Shaping a minibinder for an IDEAL domain-containing protein

How can a small protein hold onto a surface where oily and charged side chains lie side by side? Covering oily groups is favorable, but covering a charge strips away its water, a cost that usually needs a polar partner to repay it. A largely helical site on an IDEAL domain-containing protein from Bacillales poses this problem to a 72-residue minibinder.

Target sequence: MNLSKQKVKYICEVNKDLGIEEYYKQVYLSDLQMWGVKRKITKKTFLKKEKEGHPVKYYKAEIDFNEIKGTLADIYSLIDLSLQTRDKEWFTSLIRRKNLILTVLYGN

Starting binder sequence: SIEFVISVLRRQYEFVRDNFSGKPERIEGLTYIIKELEVKLNQADLYSDENVKKIIDIYNEAKKLLAEVKGQ

All structures and outcomes here are computed, so each verdict on binding describes a predicted interface, untested by experiment. Each design is made from, and compared with, the best one so far, called the reference. Mutations are always in the binder. The first reference is the starting binder, which has no reliable modelled position on the target.

Is the Gln12→Tyr variant a gain, a loss or neutral for predicted binding?

Prediction: Loss. A flexible polar amide in the binder's first helix gives way to a large aromatic ring. Neither version can be placed on the target with confidence, so contacts cannot explain the decline.

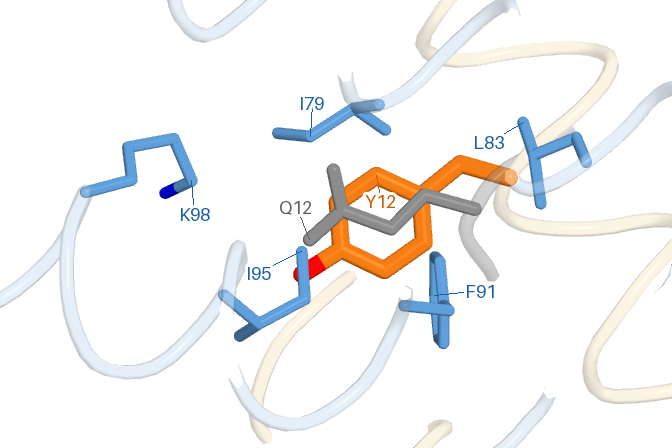
Gln12→Tyr, with the old side chain in gray, the new one in orange, and target residues Ile79, Leu83, Phe91, Ile95 and Lys98 in blue. Only one of the repeated predictions is pictured each time, with dashes for its possible hydrogen bonds; some don't hold up in repeat predictions, and the text doesn't count them.

Does Glu36→Val strengthen the binder's modelled hold on the target?

Prediction: No, binding gets weaker. This mutation in the second helix trades a negative charge for a branched, oily side chain. Losing the charge may matter, as may valine's poorer fit to a helix, but the binder's placement is uncertain both before and after.

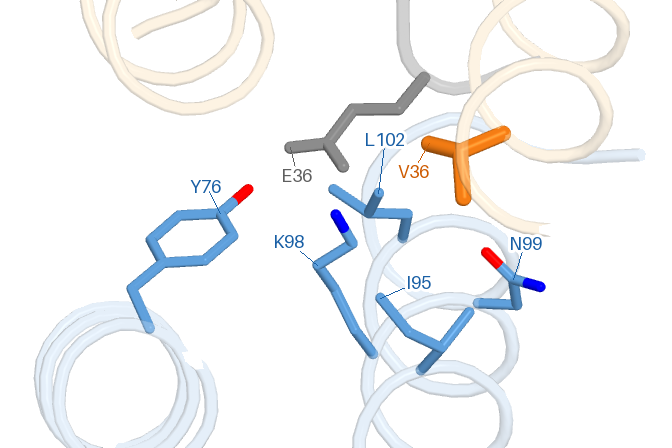
Glu36→Val, with target residues Tyr76, Ile95, Lys98, Asn99 and Leu102.

Would Leu9→Tyr be expected to tighten the binder's grip?

Prediction: No, it weakens the grip. Tyrosine adds bulk and a hydroxyl group to the first helix, and may be hard to fit where leucine sat. No dependable pose emerges against which to check that idea.

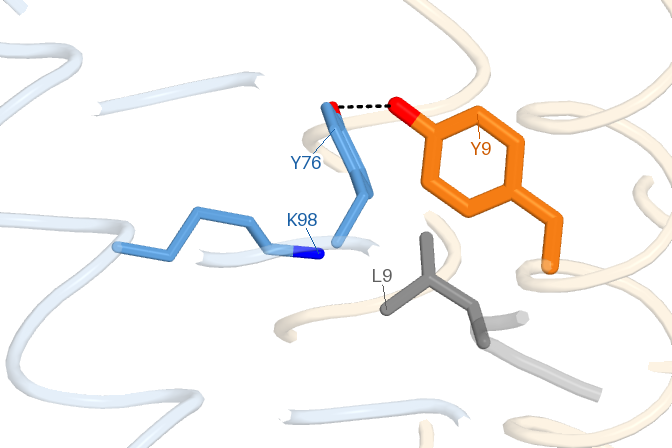
Leu9→Tyr, with target residues Tyr76 and Lys98.

For predicted binding, does Val5→Phe count as a gain, a loss or neutral?

Prediction: Loss. Phenylalanine offers more oily surface than valine near the start of the first helix. Such surface helps only if it meets a matching shape, and this design still settles into no clear arrangement with the target.

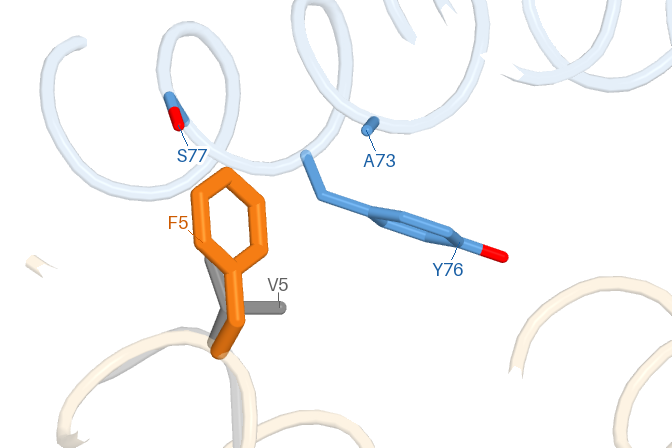
Val5→Phe, with the old binder laid onto the new pose and target residues Ala73, Tyr76 and Ser77.

Does Phe15→Val give the binder a stronger predicted hold?

Prediction: No, binding gets weaker. This is the opposite exchange, further along the first helix: the side chain stays oily but loses its ring and much of its reach. With both complexes uncertain, no particular contact can be blamed.

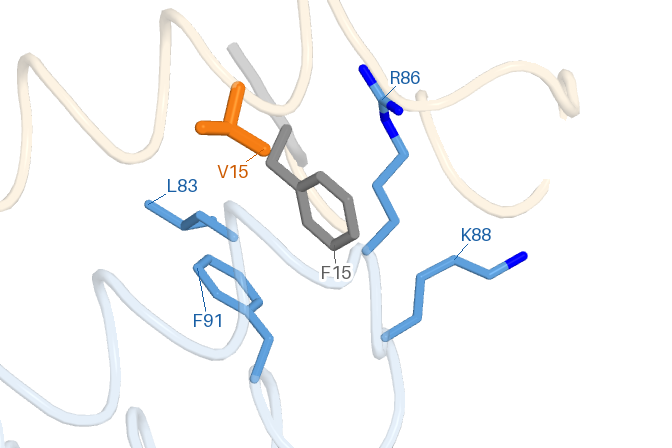
Phe15→Val, with target residues Leu83, Arg86, Lys88 and Phe91.

Would Phe15→Glu strengthen the modelled grip?

Prediction: No, it weakens the grip. The same ring now becomes an acid, and the binder's position remains unresolved. Since a small oily residue and a charged one both fall short, the size or shape of phenylalanine may be what counts.

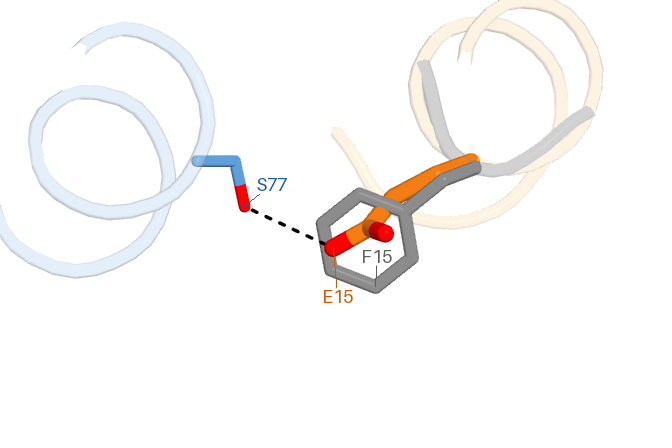
Phe15→Glu, with the old binder laid onto the new pose and target residue Ser77.

Should Arg11→Gly be labelled a gain, a loss or neutral for computed binding?

Prediction: Loss. Glycine removes a long, positively charged side chain from the first helix and makes the backbone more flexible. Either could be costly, and without a trustworthy pose the two cannot be told apart.

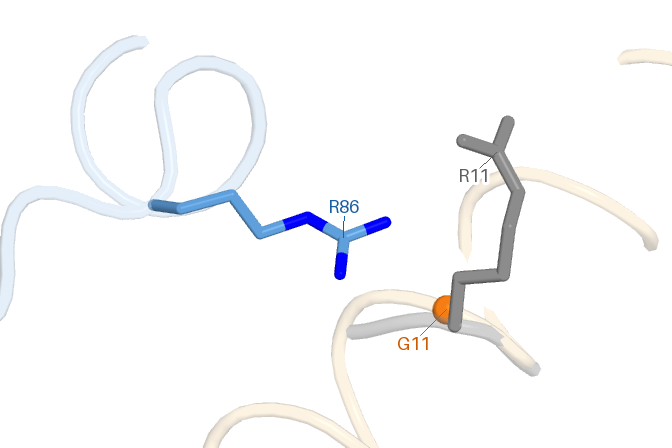
Arg11→Gly, with the old binder laid onto the new pose and target residue Arg86.

Does Glu36→Asp strengthen how the binder is predicted to hold the target?

Prediction: Yes, it strengthens binding greatly. The binder, previously hard to place, now adopts a well-defined pose. From the second helix, Asp36 forms a salt bridge with target Lys98 and a hydrogen bond to target Tyr76, while resting against both and against target Leu102.

Aspartate has the same charge as glutamate but is one carbon shorter, so the benefit probably comes from geometry. The shorter side chain may hold its carboxylate where both polar partners can reach it, with less flexibility to give up. This design becomes the reference, and Asp36 is carried forward.

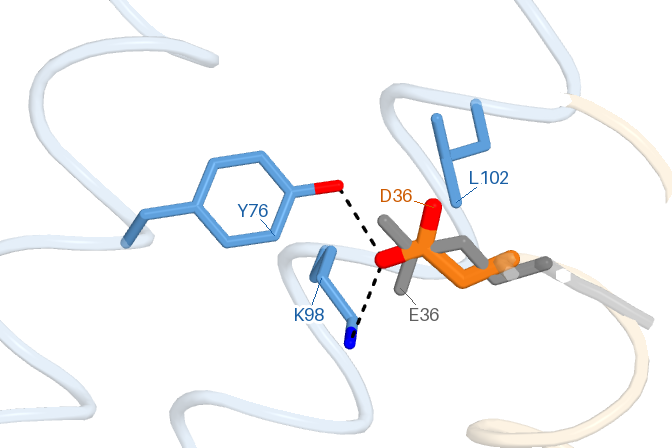
Glu36→Asp, with target residues Tyr76, Lys98 and Leu102.

Would Asn19→Leu firm up the predicted grip?

Prediction: No, binding stays roughly where it was. At the end of the binder's first helix, Asn19 makes a hydrogen bond to target Arg86. Leucine leans against that arginine instead, and a backbone hydrogen bond with target Lys88 survives. The new packing may offset the lost polar bond. The reference keeps Asn19.

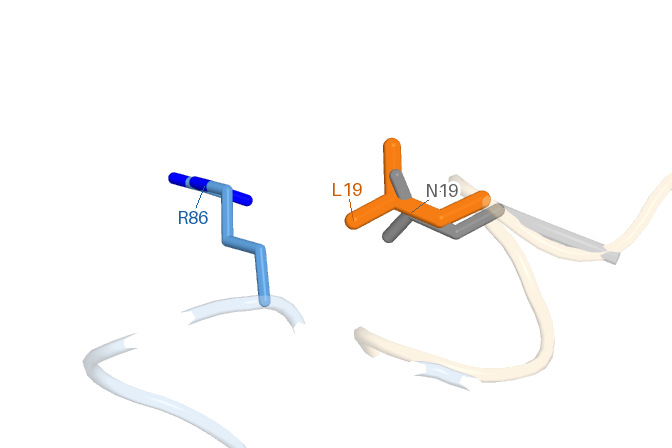
Asn19→Leu, with target residue Arg86.

Is Val16→Tyr a gain, a loss or neutral for modelled binding?

Prediction: Loss, and a large one. Val16, in the binder's first helix, sits against target Phe91. Tyrosine keeps that contact and also reaches target Ile95, so the contacts alone do not explain the result. Its bulk may crowd the interface, or its hydroxyl may be stranded among oily groups. Val16 stays.

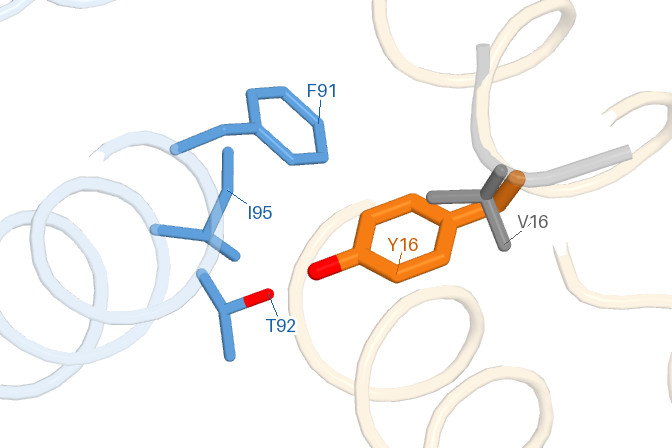
Val16→Tyr, with target residues Phe91, Thr92 and Ile95.

Does Asp36→Lys improve the binder's computed hold?

Prediction: No, binding gets much weaker. In the reference, Asp36 engages target Tyr76, Lys98 and Leu102; with lysine there, the binder no longer has a reliable pose. A longer, positive side chain cannot make the same salt bridge and would probably repel target Lys98. Taken with glutamate and valine, this suggests that the position needs both negative charge and short reach.

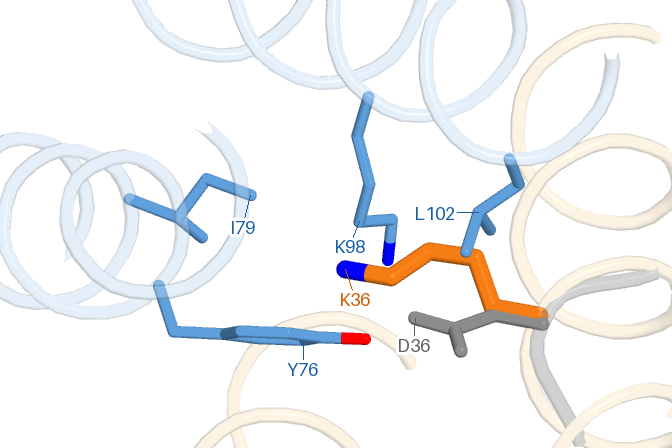
Asp36→Lys, with the variant laid onto the earlier design's pose and target residues Tyr76, Ile79, Lys98 and Leu102.

Would Phe15→Lys be expected to strengthen the grip?

Prediction: No, it weakens the grip sharply. The reference's Phe15 ring nestles among target Leu83, Arg86, Lys88 and Phe91, whereas the lysine variant cannot be confidently positioned. Arginine and lysine have hydrocarbon stems, so those target residues can help enclose a ring despite their charged tips. A binder lysine probably fills that space poorly and brings like charges together. The earlier valine and glutamate designs fit the same need for a broad, nonpolar side chain.

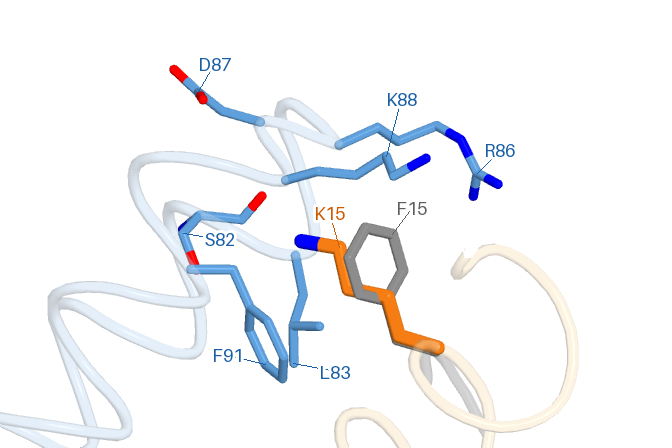
Phe15→Lys, with the variant laid onto the earlier design's pose and target residues including Leu83, Arg86, Lys88 and Phe91.

Which label fits Lys40→Asp for predicted binding: gain, loss or neutral?

Prediction: Neutral. Lys40, in the binder's second helix, makes a hydrogen bond to target Tyr76, while aspartate finds no lasting partner. Binder Asp36 also stops packing against target Tyr76 and Lys98. Meanwhile, binder Val8 comes to rest on target Tyr76, and binder Glu25 gains a salt bridge with target Lys88. These shifts appear to cancel, and the reference keeps Lys40.

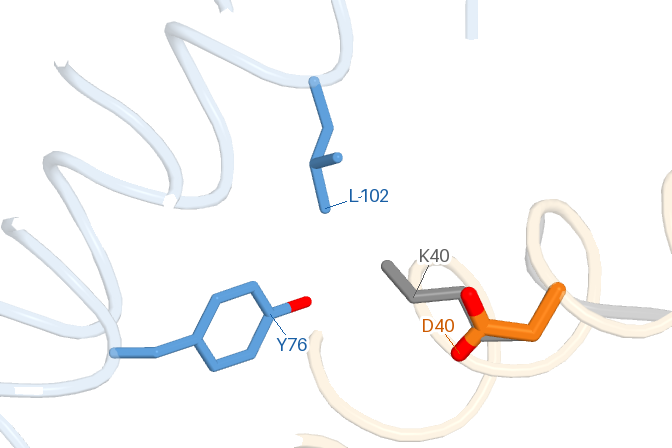
Lys40→Asp, with target residues Tyr76 and Leu102.

Does Phe20→Gln strengthen the modelled hold on the target?

Prediction: No, binding stays about the same. Phe20, in the loop after the binder's first helix, lies against target Lys88 and Phe91. Glutamine only grazes these and target Thr92. Elsewhere, binder Phe15 loses its packing with target Arg86, and binder Lys35 meets target Asn108. The loop's ring may contribute little, or the new contact may compensate. The reference is unchanged.

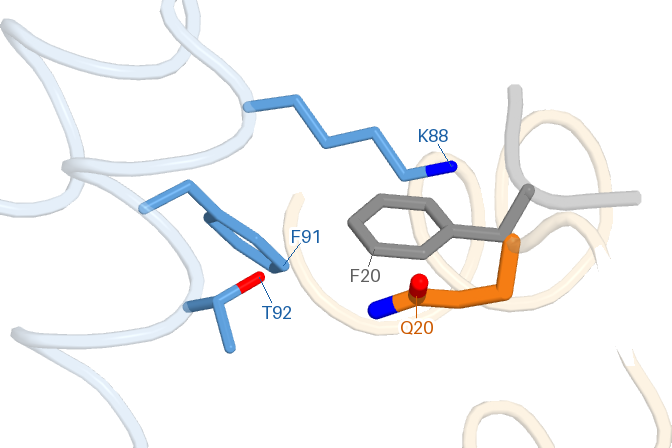
Phe20→Gln, with target residues Lys88, Phe91 and Thr92.

Would Phe4→His tighten the computed grip?

Prediction: No, binding stays roughly where it was. Early in the binder's first helix, Phe4 lies across target Tyr76, Ser77 and Asp80. The smaller, more polar histidine merely brushes Asp80. Covering this fairly polar patch with an oily ring may be worth little, which would explain why giving it up makes so little difference. The reference retains Phe4.

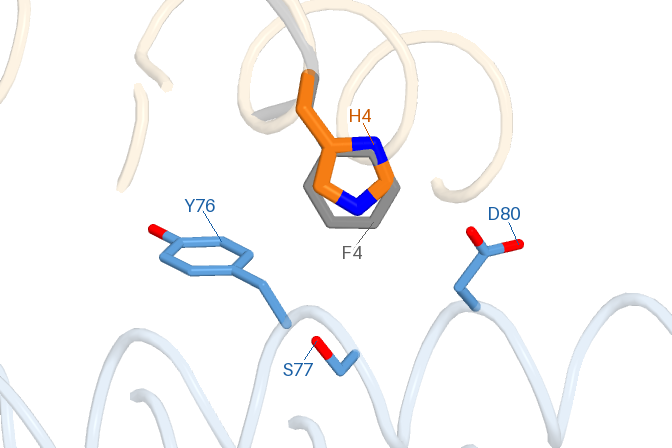
Phe4→His, with target residues Tyr76, Ser77 and Asp80.

Is the Gly29→Leu variant a gain, a loss or neutral for predicted binding?

Prediction: Gain. Gly29, in the binder's second helix, has no side chain and makes no consistent contact with the target. Leucine reaches across to target Thr92 and Ile95, plausibly filling a gap with oily surface. It also favors a helix more than glycine does, which may help. This design becomes the reference.

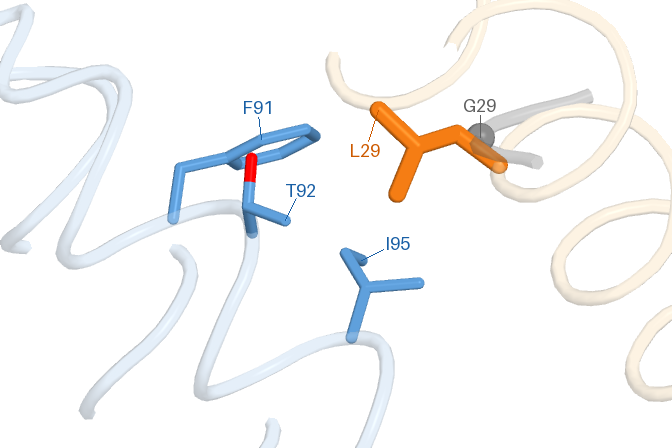
Gly29→Leu, with target residues Phe91, Thr92 and Ile95.

The best design overall is Glu36→Asp/Gly29→Leu. It ranks far above the starting binder, and its interface is predicted with confidence.

Final binder sequence: SIEFVISVLRRQYEFVRDNFSGKPERIELLTYIIKDLEVKLNQADLYSDENVKKIIDIYNEAKKLLAEVKGQ

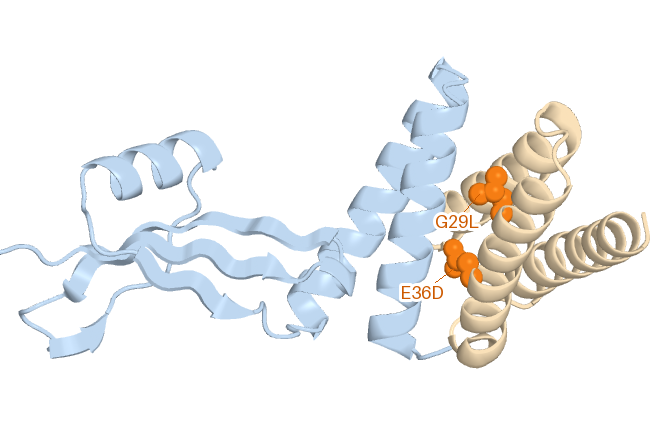
The whole final complex, with the target in pale blue, the binder in pale orange, and the side chains from Glu36→Asp/Gly29→Leu as orange spheres.

For this target, the predictions favor two helices that combine fitted nonpolar packing with a precisely placed charge. The clearest preferences are a short acid at binder position 36, facing target Tyr76 and Lys98, and an aromatic ring at position 15, among target Leu83, Arg86, Lys88 and Phe91. They also favor a compact oily residue at position 16, against target Phe91, and leucine over glycine at position 29, against target Thr92 and Ile95.

Other contacts surround these in the final model. Binder Arg11 forms a salt bridge with target Asp80, binder Gln12 makes a hydrogen bond to target Lys98 while touching Ile79, Phe91 and Ile95, and binder Val5 meets target Tyr76. The predictions favor keeping all three, along with binder Leu9, although their replacements are assessed only in designs of uncertain pose. Binder Glu28 pairs with target Arg96, binder Tyr32 lies along target Ile95, Arg96 and Asn99, and binder Val39 touches target Tyr106, but no mutation probes their importance. Binder positions 4, 19, 20 and 40 each tolerate the one alternative tried.

The predictions argue against lengthening, removing or reversing the acid at binder position 36, shrinking the ring at 15 or swapping it for a charge, and putting a residue as bulky as tyrosine at 16.